# Fitting a minibinder to ribosomal protein uS17

The surface this binder covers is a patch of beta strands and neighbouring loops on uS17, a protein of the bacterial small ribosomal subunit. It mixes hydrophobic side chains with charged ones and takes in the target's C-terminal tail. A 93-residue minibinder lays its first and second helices across it.

Target sequence: MTNAANTNREDNRRRLQGIVTSAKALKTITVRVERRVQHPKYGKTYTVSTKFMAHDEKGMAHVGDLVEISEVRPISTKKRWRYVKTITPAV

Starting binder: NDDEGLSESDREDVAALSAALGRIAAVIREIARSDESLDEKLAKLAYILSHLGLMEPYVKGLGSRRLFARYRRIERRAERLMERVEAERAAAQ

All structures and binding outcomes here are computed predictions, with nothing measured in the lab. Each design mutates the template, meaning the best binder so far, and is compared with it.

## The second helix and its neighbours

Q: What is the binding outcome of Ile48 to Met with Leu62 to Met? The binder's Ile48 only grazes target Val91, while its Leu62 rests on target Arg32.

A: Predicted binding is severely impaired. No reliable placement of the binder emerges, so there are no new contacts to show which methionine is responsible.

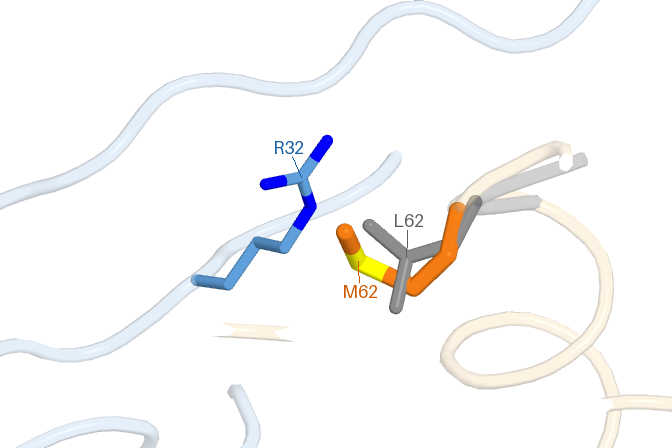
Leu62 to Met beside target Arg32, with the old side chain gray, the new one orange and the target blue. The close-ups each come from a single predicted structure, whose polar contacts are dashed; the description keeps to bonds found in a majority of the models.

Q: Is His51 to Asp with Tyr58 to Phe worth pursuing? His51 hydrogen-bonds to the target's Gly64 backbone and Thr88, and touches Leu66, Thr88 and Ala90. Tyr58 covers target Gly18, Ile19, Glu34 and Leu66.

A: No, it is predicted to bind far worse, with an uncertain position on the target. Burying aspartate's charge may be costly, though the lost tyrosine hydroxyl could also matter.

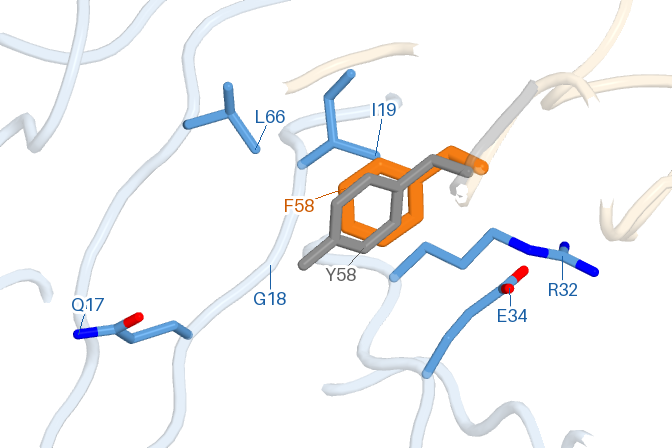
Tyr58 to Phe, overlaid on the template's pose, near target Gly18, Ile19, Glu34 and Leu66.

Q: Would the binder do better or worse after Asp10 to Gly and Tyr58 to His? Asp10 forms a salt bridge with target Arg32, and Tyr58 lies across the strands around target Ile19.

A: Far worse, the prediction says, and no dependable complex appears. Removing a charge pair, loosening a helix with glycine and shrinking the ring could each contribute.

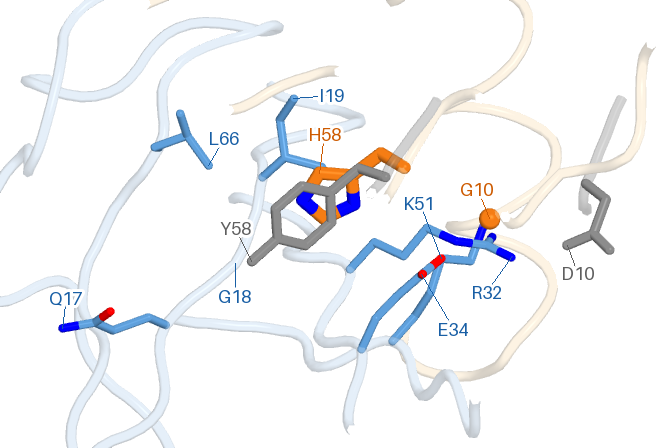
Tyr58 to His and Asp10 to Gly, overlaid on the template's pose, with target Ile19, Arg32, Glu34 and Lys51.

Q: If His51 to Tyr goes in alone, replacing the ring that bonds to target Gly64 and Thr88, is the complex more or less stable?

A: Much less stable, as modelled. The binder has no convincing placement, perhaps because this template cannot readily accommodate the longer side chain.

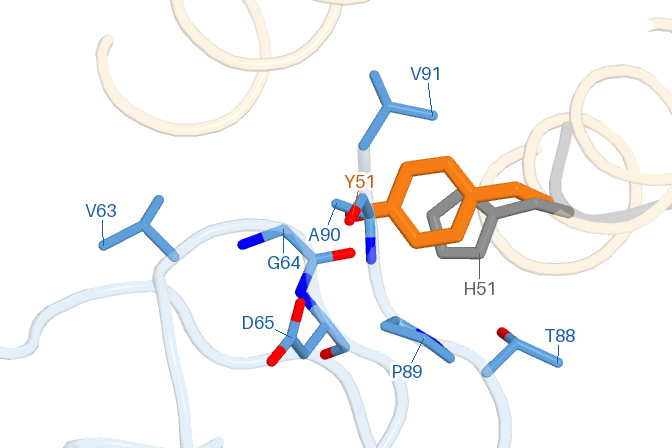
His51 to Tyr, overlaid on the template's pose, among target Gly64, Thr88, Ala90 and Val91.

Q: I'm curious: does Leu17 to Asn with His51 to Gln hold the target more firmly? Leu17, on the first helix, touches target Ile19, while His51 sits between target Gly64 and Thr88.

A: No, the predicted hold is far weaker, and the pose is uncertain. Asparagine brings a polar group to a greasy contact and glutamine gives up a ring, so either might be to blame.

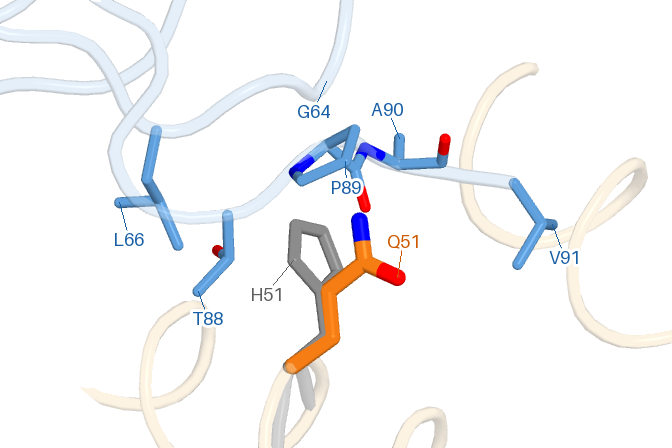
His51 to Gln, overlaid on the template's pose, near target Gly64, Leu66, Thr88 and Ala90.

## The first helix and the loop beyond it

Q: How does binding respond to Leu17 to Phe, at the binder's contact with target Ile19?

A: Computed binding is badly impaired, with no trustworthy pose. Phenylalanine is still hydrophobic, so its bulk may fit poorly among the neighbours it has in this template.

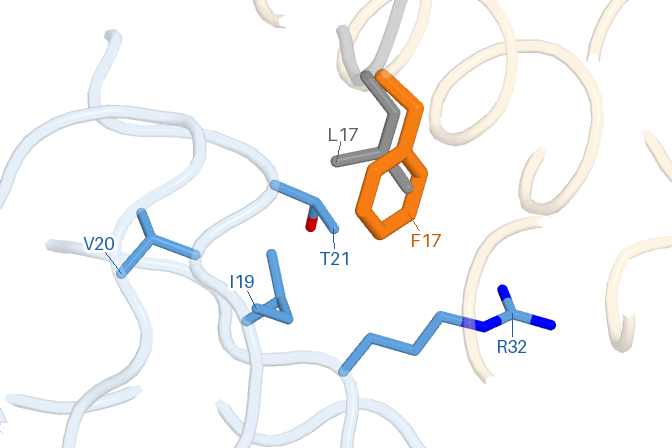
Leu17 to Phe beside the target's Ile19, Thr21 and Arg32.

Q: Is Ala20 to Val worth pursuing? This small binder residue scarcely reaches the target loop at Val63 and Gly64.

A: Yes, it is predicted to bind better, and Val20 joins the template. Valine rests against both loop residues, probably filling space that alanine leaves empty.

Other contacts shift too. Binder Ile48 and His51 now touch target Val91, and the backbone of binder Ser9 bonds to target Lys51. Binder Arg23 loses its bond to the target's Val63 backbone, while binder Tyr47 and His51 stop packing against target Pro89 and Leu66, respectively.

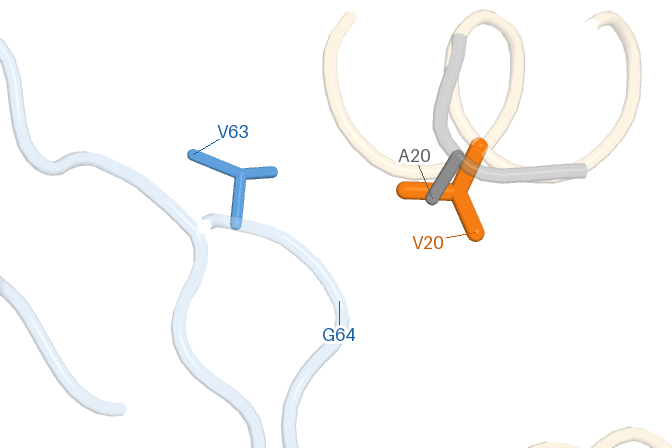
Ala20 to Val beside target Val63 and Gly64.

Q: Would binding be better or worse after Asp35 to Thr, in a binder loop with no lasting target contact?

A: Neither: it is expected to be similar. Threonine makes no steady contact either, which likely explains the result. The template keeps Asp35.

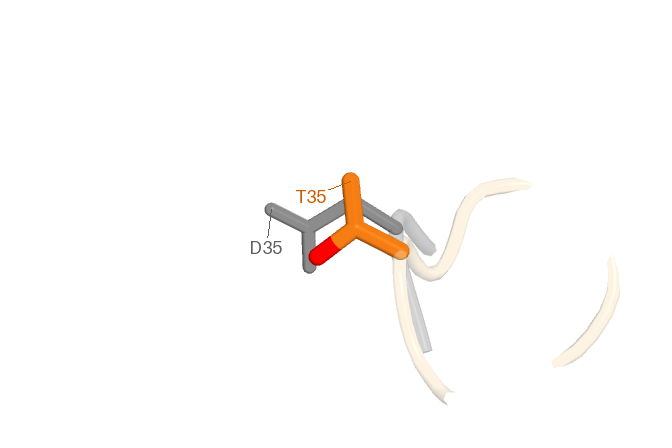
Asp35 to Thr, with no target residue near enough to draw.

## Around the target's C-terminal end

Q: With Leu54 to Ile, is the complex more or less stable? Leu54, on the second helix, leans on target Thr88.

A: More stable in the prediction, so Ile54 is carried forward. It keeps the Thr88 contact and also reaches target Leu66. The two side chains are the same size, suggesting that branching nearer the backbone suits this surface.

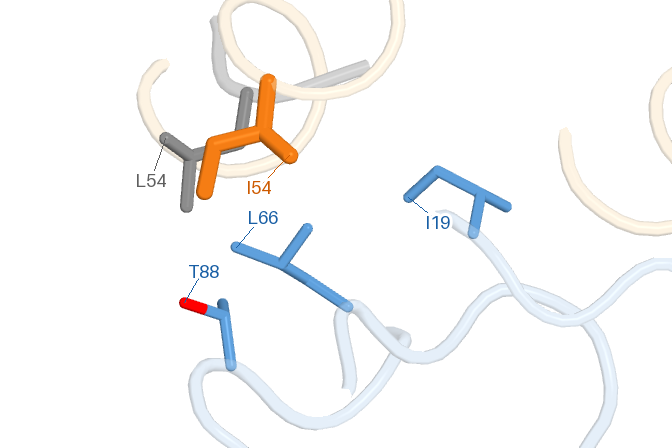
Leu54 to Ile beside target Ile19, Leu66 and Thr88.

Q: I wonder whether Ile54 to Glu with Leu62 to Phe, changing the residues that touch target Leu66, Thr88 and Arg32, gives a firmer hold. Does it?

A: No, the modelled hold is much looser, and the binder cannot be placed reliably. A charge against target Leu66 is a plausible cause, but its effect cannot be separated from the phenylalanine's.

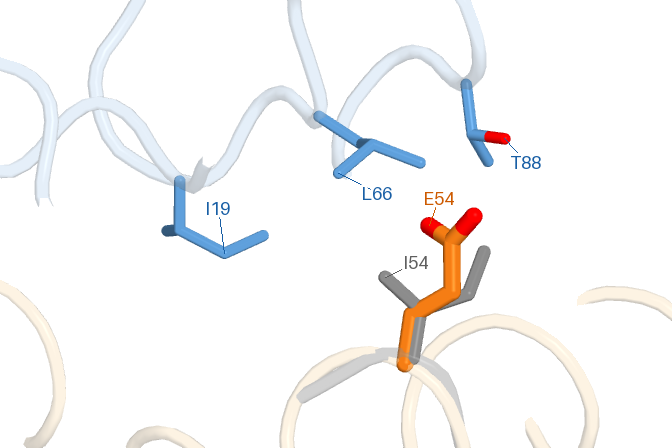
Ile54 to Glu, overlaid on the template's pose, with target Ile19, Leu66 and Thr88.

Q: What does His51 to Tyr do to binding in the current template? Here His51 bonds to the target's Gly64 backbone and touches Ala90 and Val91.

A: Predicted binding is essentially unchanged, and His51 stays. Tyrosine keeps those contacts and also presses against target Gly64, which binder Val20 stops touching. The same mutation is very damaging in the starting binder, so Val20, Ile54 or both apparently make it tolerable.

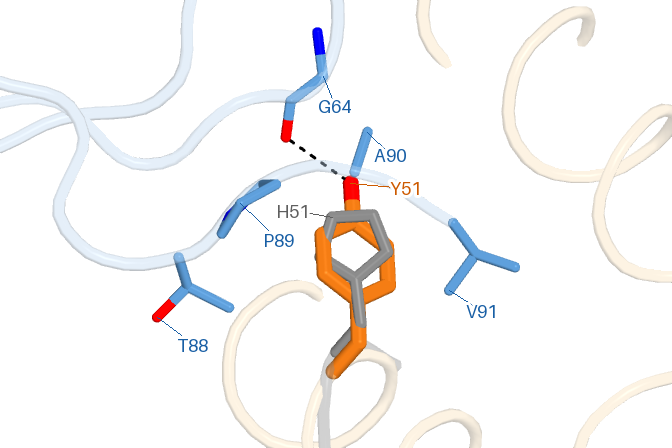
His51 to Tyr among target Gly64, Thr88, Ala90 and Val91.

Q: Is His51 to Asn worth pursuing, at that same meeting point of target Gly64, Ala90 and Val91?

A: No, computed binding is far worse, without a credible pose. Asparagine can form hydrogen bonds, but it may be too small to span the loop and tail as the rings do.

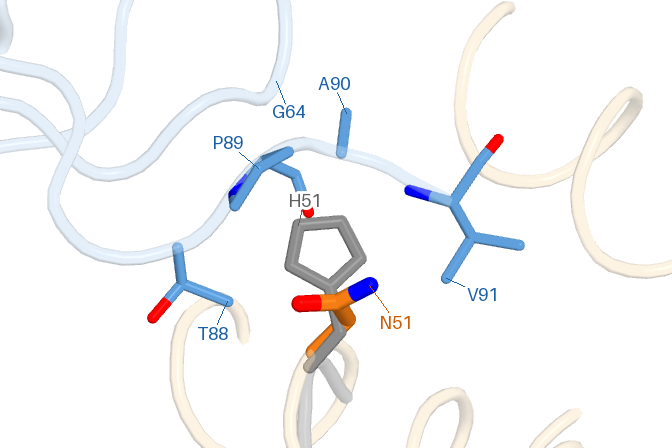
His51 to Asn, overlaid on the template's pose, near target Gly64, Ala90 and Val91.

Q: Would the binder fare better or worse after Tyr47 to Phe? Tyr47 lies against target Thr88 and Val91 and hydrogen-bonds to the backbone of target Pro89.

A: Far worse, by prediction. Phenylalanine touches Thr88, Pro89 and Val91, but has no hydroxyl to make the bond. Since the ring still packs, that missing bond is the likely cause.

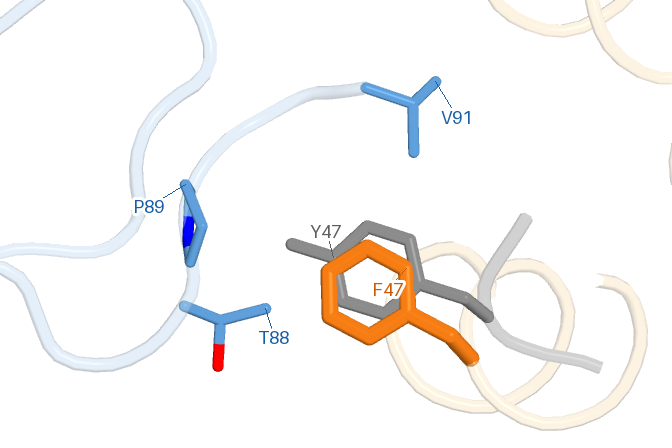
Tyr47 to Phe beside target Thr88, Pro89 and Val91.

## Across the target's strands

Q: Do Asp13 to Asn and Tyr58 to Gly make the complex more or less stable? Asp13 forms salt bridges with target Arg32 and Lys51 and a hydrogen bond with Thr21. Tyr58 now covers target Gly18, Ile19, Arg32, Val33 and Glu34.

A: Far less stable, as computed, with no clear bound arrangement. Losing either the charge or the broad aromatic surface could account for it.

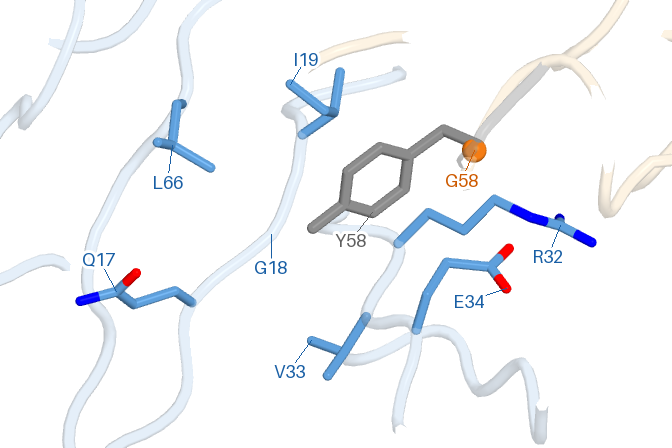
Tyr58 to Gly, overlaid on the template's pose, with target Gly18, Ile19, Arg32, Val33 and Glu34.

Q: I'd like to know about Ile54 to Asn, at the contact with target Leu66 and Thr88. Is the target held more firmly?

A: No, much less firmly in the model. Asparagine still touches Leu66 and trades packing against Thr88 for a hydrogen bond, while binder Tyr58 gains contact with target Leu66. These gains seemingly cannot replace isoleucine's hydrophobic fit.

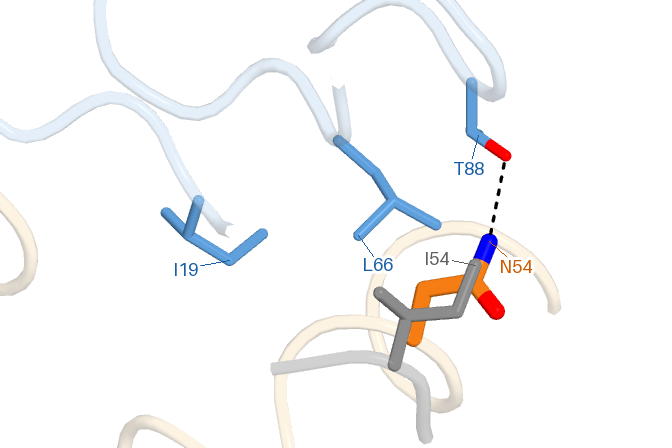
Ile54 to Asn beside target Ile19, Leu66 and Thr88.

Q: What is the binding outcome of Leu17 to Phe with Met55 to Ile? In this template Leu17 only brushes target Ile19, and Met55 has no persistent target contact.

A: Predicted binding improves, and both mutations are kept. Phe17 settles against target Ile19 and Thr21, and Ile55 also meets Ile19, although binder Val20 loses touch with target Gly64. Better coverage of Ile19 is the likely benefit. Neither mutation can take sole credit: Phe17 fares badly in the starting binder, and may depend on Ile55, the earlier mutations or both.

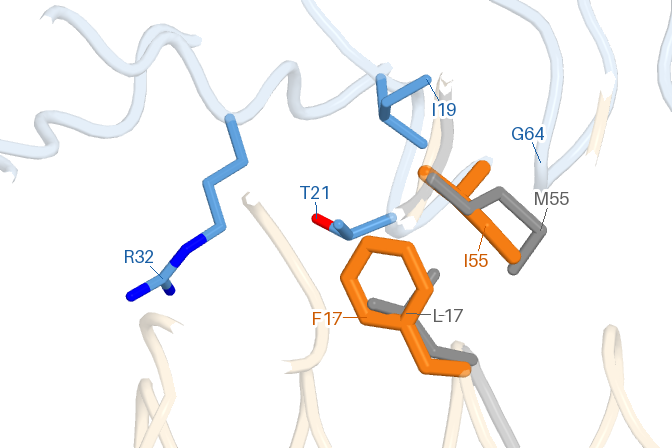
Leu17 to Phe and Met55 to Ile with target Ile19, Thr21, Arg32 and Gly64.

## The whole interface

The best design combines Leu17 to Phe, Ala20 to Val, Leu54 to Ile and Met55 to Ile. Its interface is modelled with confidence, and its predicted binding is far better than the starting binder's.

Final binder: NDDEGLSESDREDVAAFSAVLGRIAAVIREIARSDESLDEKLAKLAYILSHLGIIEPYVKGLGSRRLFARYRRIERRAERLMERVEAERAAAQ

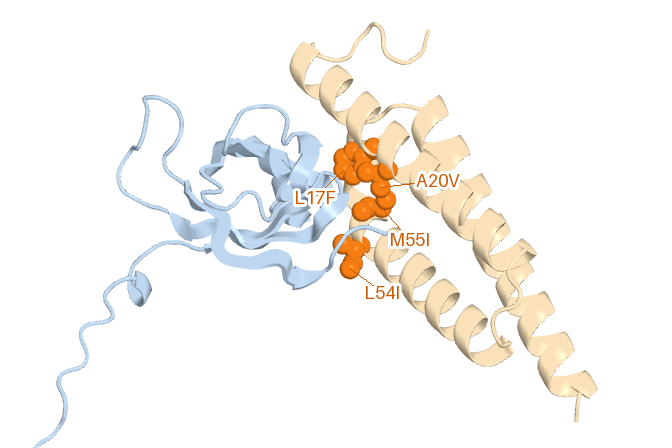
The final complex, with the target pale blue, the binder pale orange and the mutated side chains as orange spheres.

The predictions favor closely fitted hydrophobic side chains in the middle of this site. On the binder, that means Val20 against target Val63, Ile54 against target Leu66 and Thr88, and Phe17 together with Ile55 around target Ile19.

Near the tail, they favor rings that also hydrogen-bond to the target's backbone: binder Tyr47 to Pro89, and binder His51 to Gly64. Tyrosine can stand in at position 51, but only in some surroundings. Binder Ile24, Val27 and Ile48 add hydrophobic cover for target Val91.

Over the strands, the best design retains its acidic Asp10 and Asp13 facing the target's Arg32 and Lys51 patch, along with its broad Tyr58 ring and Leu62. These positions change only in paired mutations, so their individual importance is less certain.

The predictions argue against polar side chains at binder position 54, small polar replacements at 51 and removal of the hydroxyl at 47. Extra bulk at 17 or 51 needs checking in each template, because its effect depends on the rest of the binder.